Client: What is the target?

Consultant: It is a GFA family protein from Sphingomonadaceae, possibly just one domain of it. The site is mostly loops and strands, with hydrophobic side chains bordered by charged ones.

Client: The target sequence is: MIIASCHCGGVELELPRAPEEILQCNCSICRKSGFMGVYYRDGEVAVRGAVDGYVRSDMAEPPCMTMWRCKTCGILTHWTLLDEWPYADMPRPDRMGVNARLLDPALIEGLPVQHNDGASM

The starting nanobody is: QVQLVESGGGLVQPRGSLRLSCAASGFTIRYFLMSWYRQAPGKEREMVSTIGFYPDEINYSDSVKGRFTISRDNAKNTVYLHMNSLKPEDTAVYYCNAFVFHHFPWGQGTQVTVSS

Predicted complex (target, then binder):
Amino acid sequence: MIIASCHCGGVELELPRAPEEILQCNCSICRKSGFMGVYYRDGEVAVRGAVDGYVRSDMAEPPCMTMWRCKTCGILTHWTLLDEWPYADMPRPDRMGVNARLLDPALIEGLPVQHNDGASM
Amino acid sequence: QVQLVESGGGLVQPRGSLRLSCAASGFTIRYFLMSWYRQAPGKEREMVSTIGFYPDEINYSDSVKGRFTISRDNAKNTVYLHMNSLKPEDTAVYYCNAFVFHHFPWGQGTQVTVSS
């Protein structure tokens, strides 16, 4: 069990295992926030503490993703897909994302980094 | 640049087989839901098969179950659709699609024609 936290300690994420890869996306939200993606199944990360959500306004409609941040220090902690999935002809992925910057650097040092061109999307 | 390129379509006899490929660039397919759709002339585009990060995220439409198999090769960043026991009603343009960062990039499609 691994604990990741925001800067103030008000939000903690309990991870079931260490990440094996990092996804570095260059899309506007990742570029502006510094988000580094590590991925887990929906529901296998326990989140404790007060968070605020931002449903991404730059998505094709209808939107399907919420970016979460610590209510106190503002650090972007994780994202989730909406429980009420808005696309009838596509299954909801079993996926959520954690900001790897919140992990102990020793856990992410040396991991392969996959660079995704989200800005071209 | 995000790009999906389908290949492997062609003309095939009934009960024949084909393997379609979808080569992706600009993102790592391993982490994303990848899908095959098809569209026959005059019909709505329909889902054929999906493959996600986890093994239990493999799905097939009822019309292709038992005949088609989706797979991927993460080292080649490529998704495959192995089509067996082909029927004339499988004739369509087959499209590769991905759910990537809340966007749905599509390939240009590859034509599959099953002779009557």

How should I read your answers?

Consultant: Every structure and every change in binding here is a prediction, never a measurement. Numbering is sequential along each chain, not by an antibody scheme. Swaps are always in the binder and are judged against the current lead, initially the starting design.

Client: What does Tyr54Glu do, in CDR2?

Consultant: Computed binding stays about level. Tyrosine packs against target Arg41 and Asp94 and hydrogen-bonds to the Arg41 backbone. Glutamate keeps only the Arg41 packing, so the rest seems dispensable.

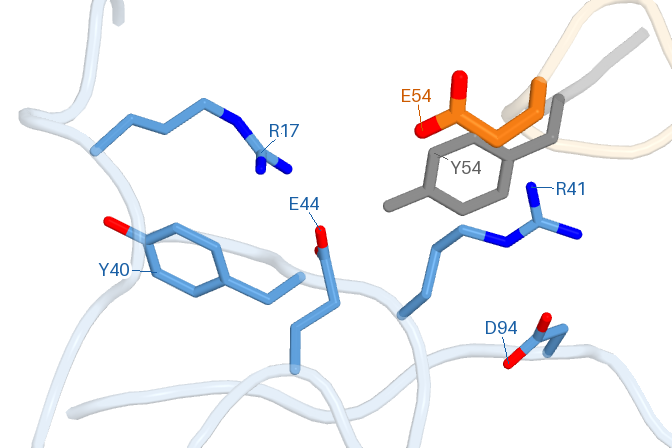
Tyr54Glu near target Arg41 and Asp94, with the old side chain gray, the new one orange and target residues blue. The close-ups each come from a single predicted structure, whose polar contacts are dashed; the discussion ignores those that don't recur across predictions.

Client: And Phe99Leu, in CDR3?

Consultant: The prediction is essentially unchanged. Phenylalanine lies against a hydrophobic patch of target Cys64, Leu81, Trp85, Met90 and Pro93. The smaller leucine reaches only Trp85 and Pro93, which apparently suffices.

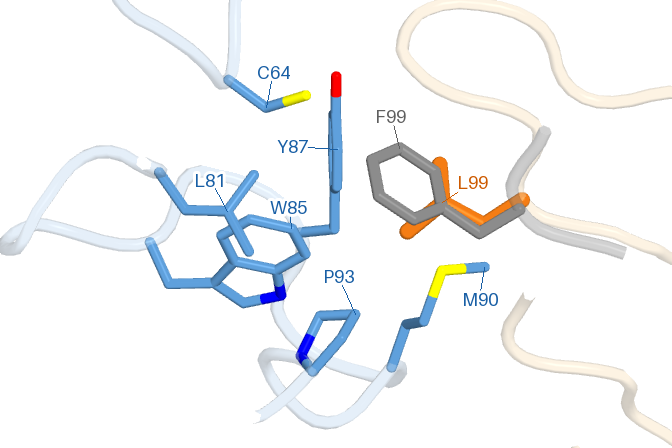
Phe99Leu among target Leu81, Trp85, Met90 and Pro93.

Client: What about Asp56Ser in CDR2, with Phe99His and Phe104Leu in CDR3?

Consultant: That design comes out behind in the prediction. Serine reduces a salt bridge with target Arg41 to a hydrogen bond. The more polar histidine retains only Met90 of the hydrophobic patch, and leucine leaves target Tyr87 and Met90 for Met121. Any of these could be responsible.

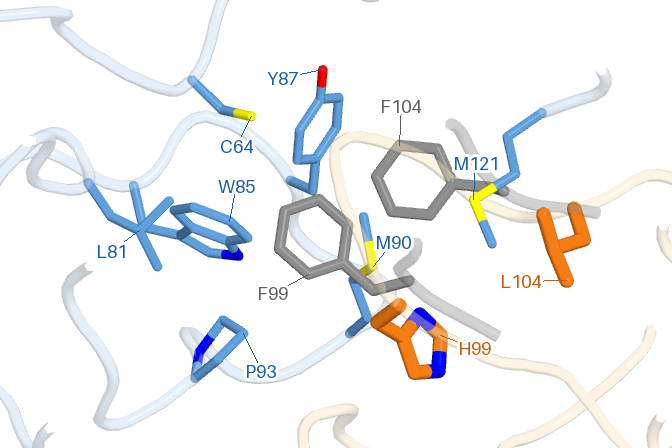
Phe99His and Phe104Leu with target Trp85, Tyr87, Met90 and Met121.

Client: Suppose we combine Gly26Arg in CDR1 with Thr50Pro and Tyr54Val in CDR2?

Consultant: Computed binding hardly moves. Arginine keeps glycine's backbone hydrogen bond to target Asp117 and adds a salt bridge, while proline rests on target Pro91 as threonine does. Valine still meets target Arg41 and Asp94, without tyrosine's hydrogen bond. Gains and losses may cancel.

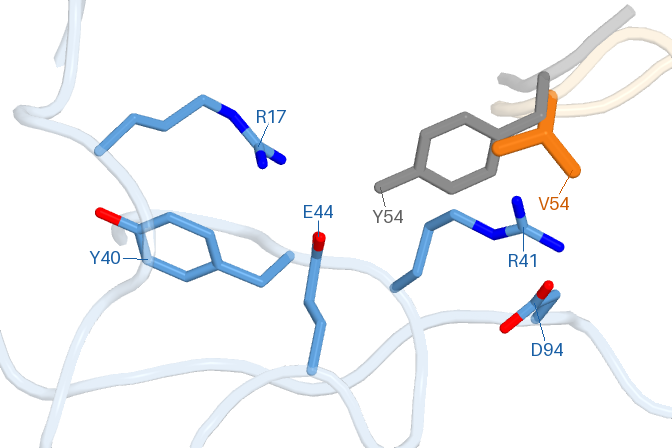
Tyr54Val beside target Arg41 and Asp94.

Client: How does Phe32Gln fare, in CDR1?

Consultant: It is about as likely to bind, by the model. The ring's contact with target Leu23 goes, and glutamine only grazes target Arg95 and Asn116. That hydrophobic contact seems to matter little.

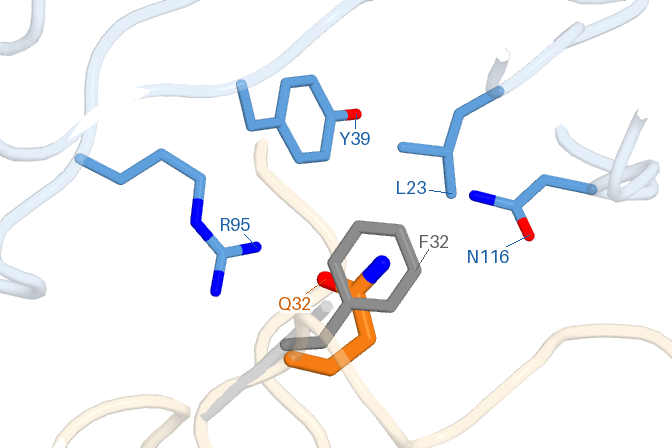
Phe32Gln near target Leu23, Arg95 and Asn116.

Client: And Phe27Tyr in CDR1, plus Phe101Ile and His102Val in CDR3?

Consultant: Computed binding goes down. Tyrosine keeps target Asn116 and adds Met121. Isoleucine nestles against target Met65 and Trp79, where phenylalanine makes little contact. Valine keeps target Met59 but trades Arg56 for Met121. Losing Arg56 might hurt, but the contacts give no clear explanation.

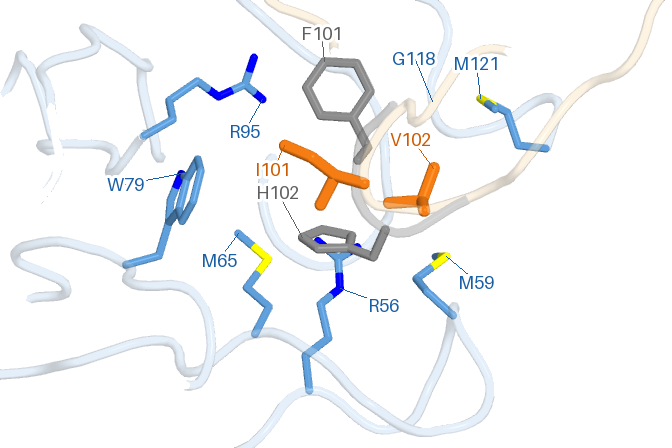
His102Val and Phe101Ile with target Arg56, Met59, Met65 and Trp79.

Client: What happens with Thr28Ser, in CDR1?

Consultant: It draws level in the prediction. Threonine hydrogen-bonds to target Gln114 and, through its backbone, to Asn116, whereas serine merely brushes both. These bonds may be worth little because water can replace them.

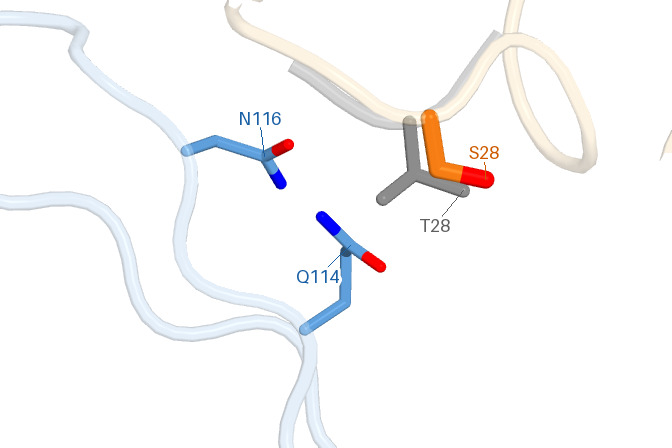
Thr28Ser beside target Gln114 and Asn116.

Client: What if Phe27Gly accompanies Phe99Leu?

Consultant: That design is far less likely to bind, by the model, and has no reliable bound structure. Since Phe99Leu alone is tolerated, suspicion falls on the glycine or the pairing. Removing the side chain that leans on target Asn116 may leave CDR1 too flexible.

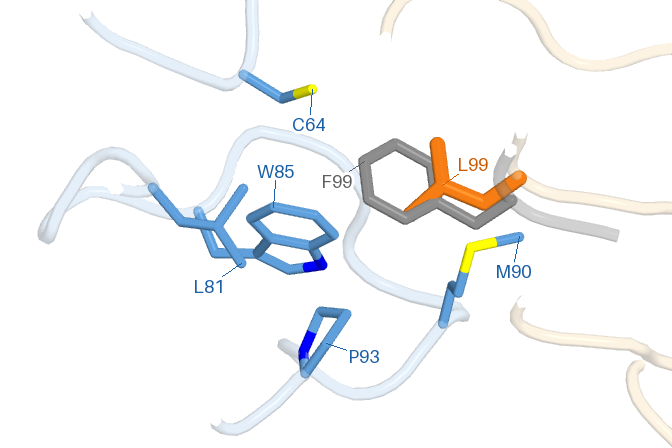
Phe99Leu with target Cys64, Trp85, Met90 and Pro93.

Client: How about Glu57Ile, in CDR2?

Consultant: Computed binding goes down. Glutamate packs against target Asp94 and hydrogen-bonds to its backbone, while isoleucine hardly reaches it. Binder Tyr54 and Asp56 also lose their hydrogen bond and salt bridge to target Arg41, suggesting that Glu57 helps position the loop.

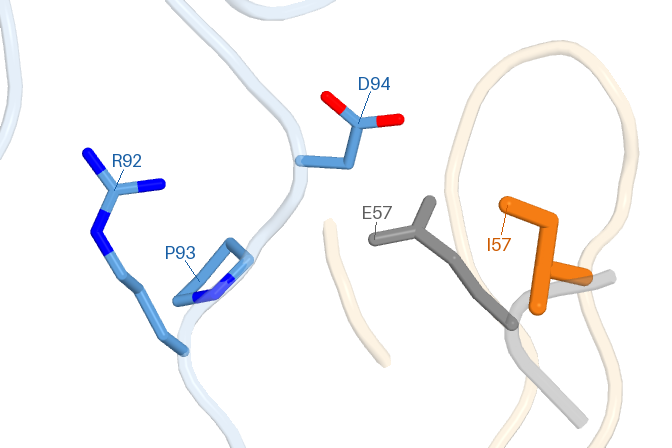
Glu57Ile near target Pro93 and Asp94.

Client: And Phe101Trp, in CDR3?

Consultant: The prediction shows no real change. Replacing the loosely engaged phenylalanine, tryptophan hydrogen-bonds to target Tyr39 and packs among Met65, Trp79, Leu81, Pro93 and Arg95. There is room for a larger ring, but the contacts don't explain why it earns nothing.

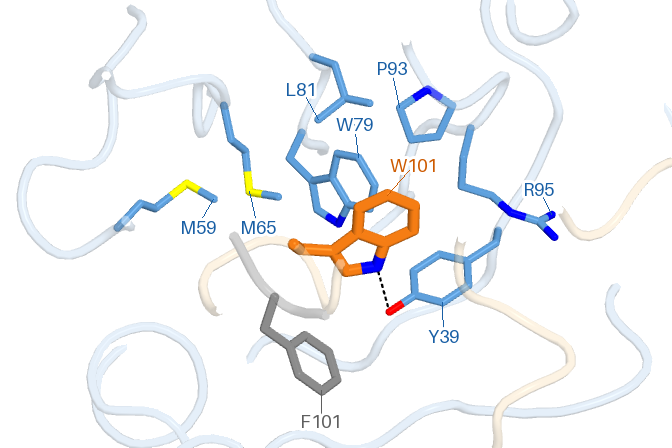
Phe101Trp among target Tyr39, Met65, Trp79 and Leu81.

Client: What does His102Tyr do, next door?

Consultant: Computed binding holds steady. Tyrosine keeps histidine's packing with target Arg56 and Met59 and adds hydrogen bonds to the backbone of Arg56, Cys64 and Met65. The cost of stripping water from those groups may offset the new bonds.

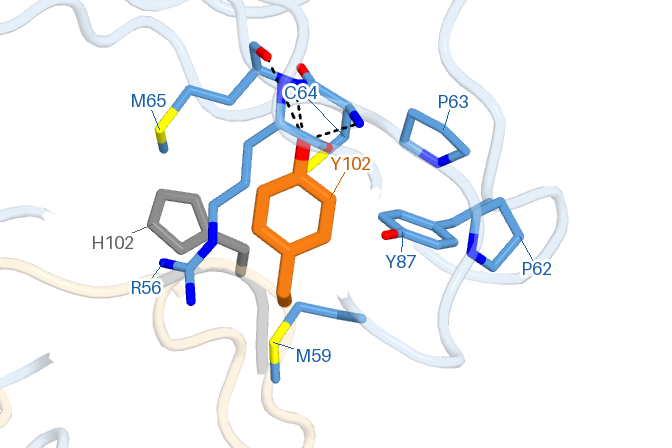
His102Tyr with target Arg56, Met59, Cys64 and Met65.

Client: Back in CDR2, what about Tyr54Lys?

Consultant: It comes out behind in the prediction. Lysine still touches target Arg41 but gives up tyrosine's hydrogen bond and Asp94 packing, and brings a positive charge near target Arg17. Glutamate sheds the same contacts without penalty, so repulsion is the likelier cause.

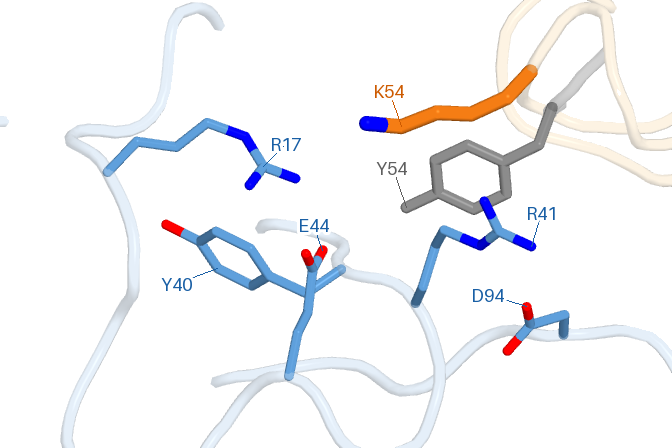
Tyr54Lys near target Arg17 and Arg41.

Client: And Tyr54Arg?

Consultant: Computed binding goes down sharply. Arginine loses those same tyrosine contacts and puts its charge close to both target Arg17 and Arg41. Binder Glu57 also loses its hydrogen bond to target Asp94. This corner appears to reject positive charge.

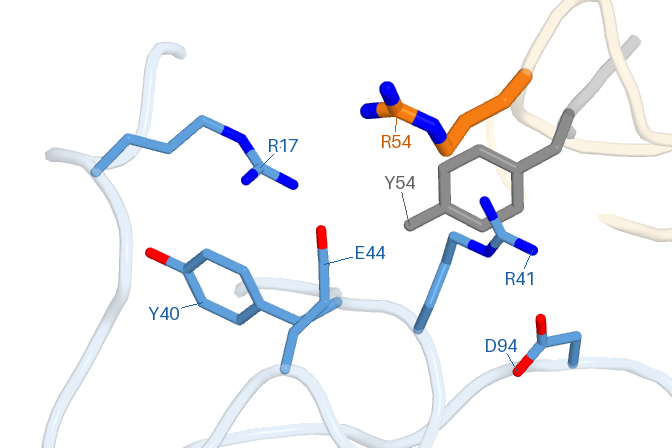
Tyr54Arg near target Arg17, Arg41 and Asp94.

Client: What about Thr28Ser together with Tyr54Phe?

Consultant: The pair ties with the current lead in the prediction. Serine again lets go of the bonds to target Gln114 and Asn116. Phenylalanine lies against target Tyr40, Arg41 and Asp94 without tyrosine's hydrogen bond, further suggesting that the hydroxyl is optional.

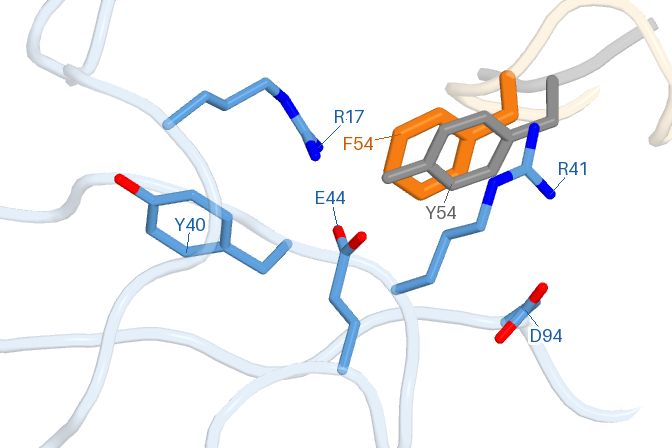
Tyr54Phe with target Tyr40, Arg41 and Asp94.

Client: And Phe32Ile in CDR1 with Val100Met in CDR3?

Consultant: The design is neither more nor less likely to bind, by the model. Isoleucine leaves target Leu23 and finds no lasting partner, while methionine takes over valine's contact with target Met121. Position 32 again looks forgiving.

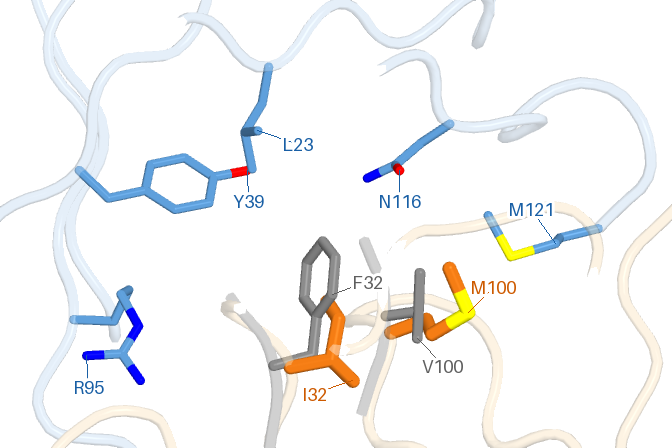
Phe32Ile and Val100Met with target Leu23 and Met121.

Client: How do Leu33Phe in CDR1, Glu57Arg and Phe99Leu fare together?

Consultant: They come out far behind in the prediction, with no trustworthy placement on the target. Phenylalanine might crowd target Met90 and Pro91, where Leu33 fits, and arginine reverses a charge in the loop facing target Arg41 and Asp94. Phe99Leu is tolerated alone, but blame cannot be assigned further.

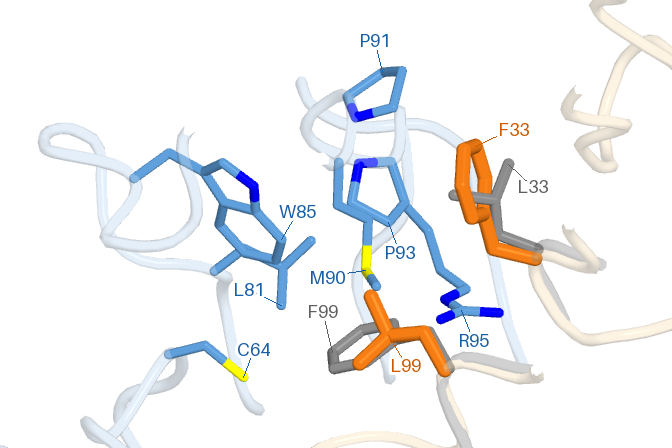
Phe99Leu and Leu33Phe with target Trp85, Met90, Pro91 and Pro93.

Client: What does Phe104Arg do, in CDR3?

Consultant: Computed binding goes up, and this becomes the current lead. Arginine preserves phenylalanine's packing with target Tyr87 and Met90 and adds a salt bridge to Asp89. A long side chain with a charged tip probably suits this spot, where hydrophobic surface adjoins an acid.

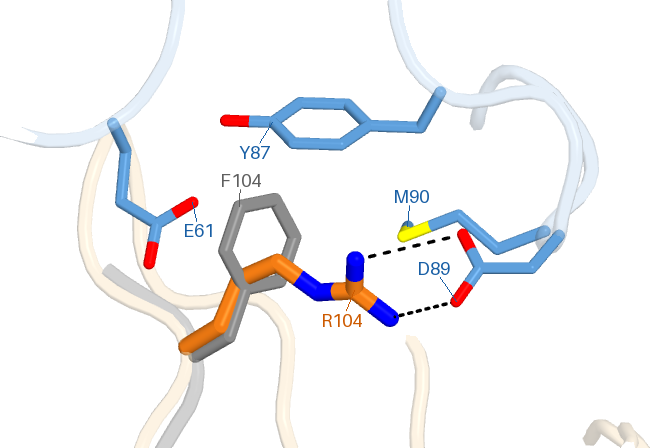
Phe104Arg with target Tyr87, Asp89 and Met90.

Client: On that design, what about Tyr31Phe in CDR1 and Asn59Tyr in CDR2?

Consultant: The result is more likely to bind, by the model, so both swaps join Arg104 in the current lead. Phenylalanine loses the hydrogen bond to target Glu21 but still packs with Glu21, Leu23 and Tyr39, and adds Gln114. Tyrosine settles against target Pro91, which asparagine only skims. Aromatic rings pair well with proline, though neither swap is tested alone.

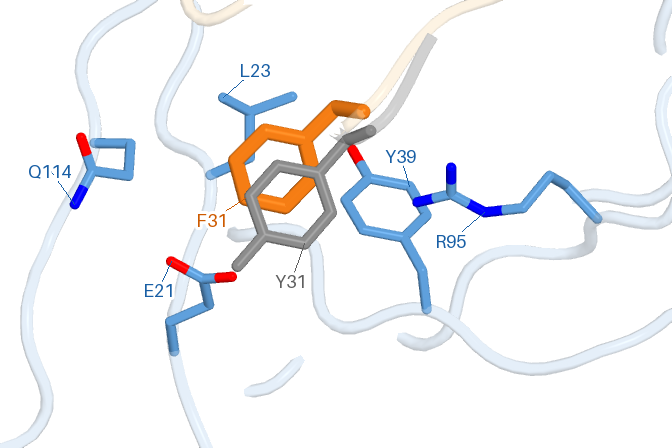
Tyr31Phe among target Glu21, Leu23, Tyr39 and Gln114.

Client: And Phe27Leu and Leu33Asn in CDR1, with Tyr54His?

Consultant: That design comes out ahead in the prediction, and all three are kept. Leu27 largely withdraws from target Met121, which Phe27 touches in the preceding lead. Asn33 keeps target Pro93, picks up Met90 and replaces packing on Pro91 with a hydrogen bond to its backbone. Histidine, usually uncharged, stays against target Arg41 and Asp94, moving the hydrogen bond from the Arg41 backbone to that of Asp94. These bonds may help, but the credit belongs to the set.

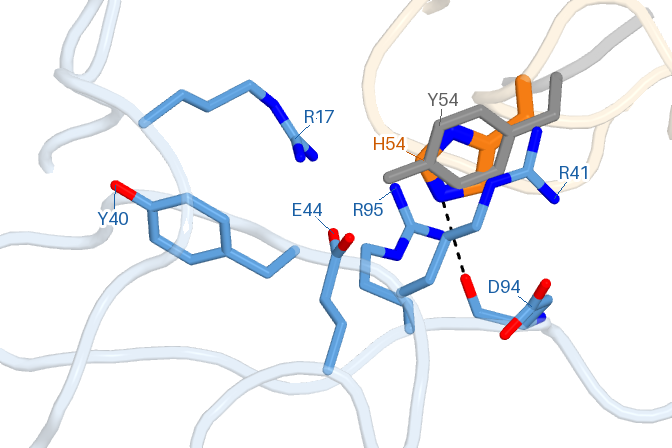
Tyr54His with target Arg41, Asp94 and Arg95.

Client: Which design is best overall?

Consultant: That last one, carrying Phe27Leu, Tyr31Phe, Leu33Asn, Tyr54His, Asn59Tyr and Phe104Arg. It comes out far ahead of the start in the prediction, with a confidently modelled interface.

Its sequence is: QVQLVESGGGLVQPRGSLRLSCAASGLTIRFFNMSWYRQAPGKEREMVSTIGFHPDEIYYSDSVKGRFTISRDNAKNTVYLHMNSLKPEDTAVYYCNAFVFHHRPWGQGTQVTVSS

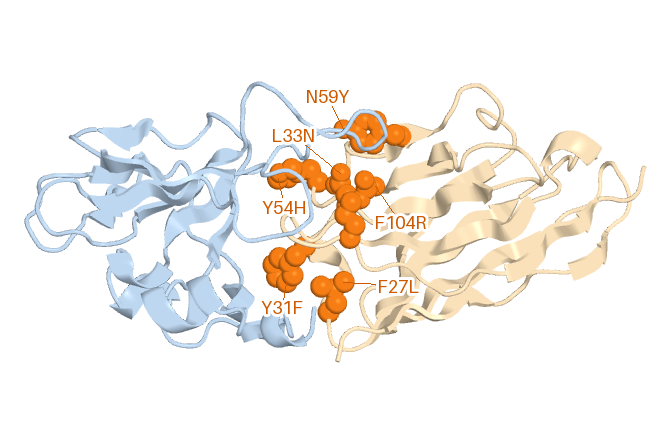
The final complex, with the target pale blue, the binder pale orange and side chains that differ from the start as orange spheres.

Client: So what does this target want from a binder?

Consultant: The predictions favor a binder that grips the target loop from Asp89 to Arg95. The clearest single gain is arginine at binder position 104, pairing with target Asp89. Favored within combinations are phenylalanine at 31 against target Leu23 and Tyr39, tyrosine at 59 on target Pro91, and asparagine at 33 and histidine at 54 bonding to the target backbone.

They also favor keeping binder Glu57 against target Asp94, probably Asp56 opposite target Arg41, and hydrophobic side chains at 99 and 101 facing the target's patch around Trp79, Leu81 and Trp85. Binder positions 28 and 32 tolerate the changes tried, and larger rings at 101 or 102 add contacts without predicted benefit.

Avoid lysine or arginine at binder position 54 and isoleucine at 57. Be wary of glycine at 27, phenylalanine at 33 and arginine at 57, although these fall far behind in the predictions only alongside other swaps.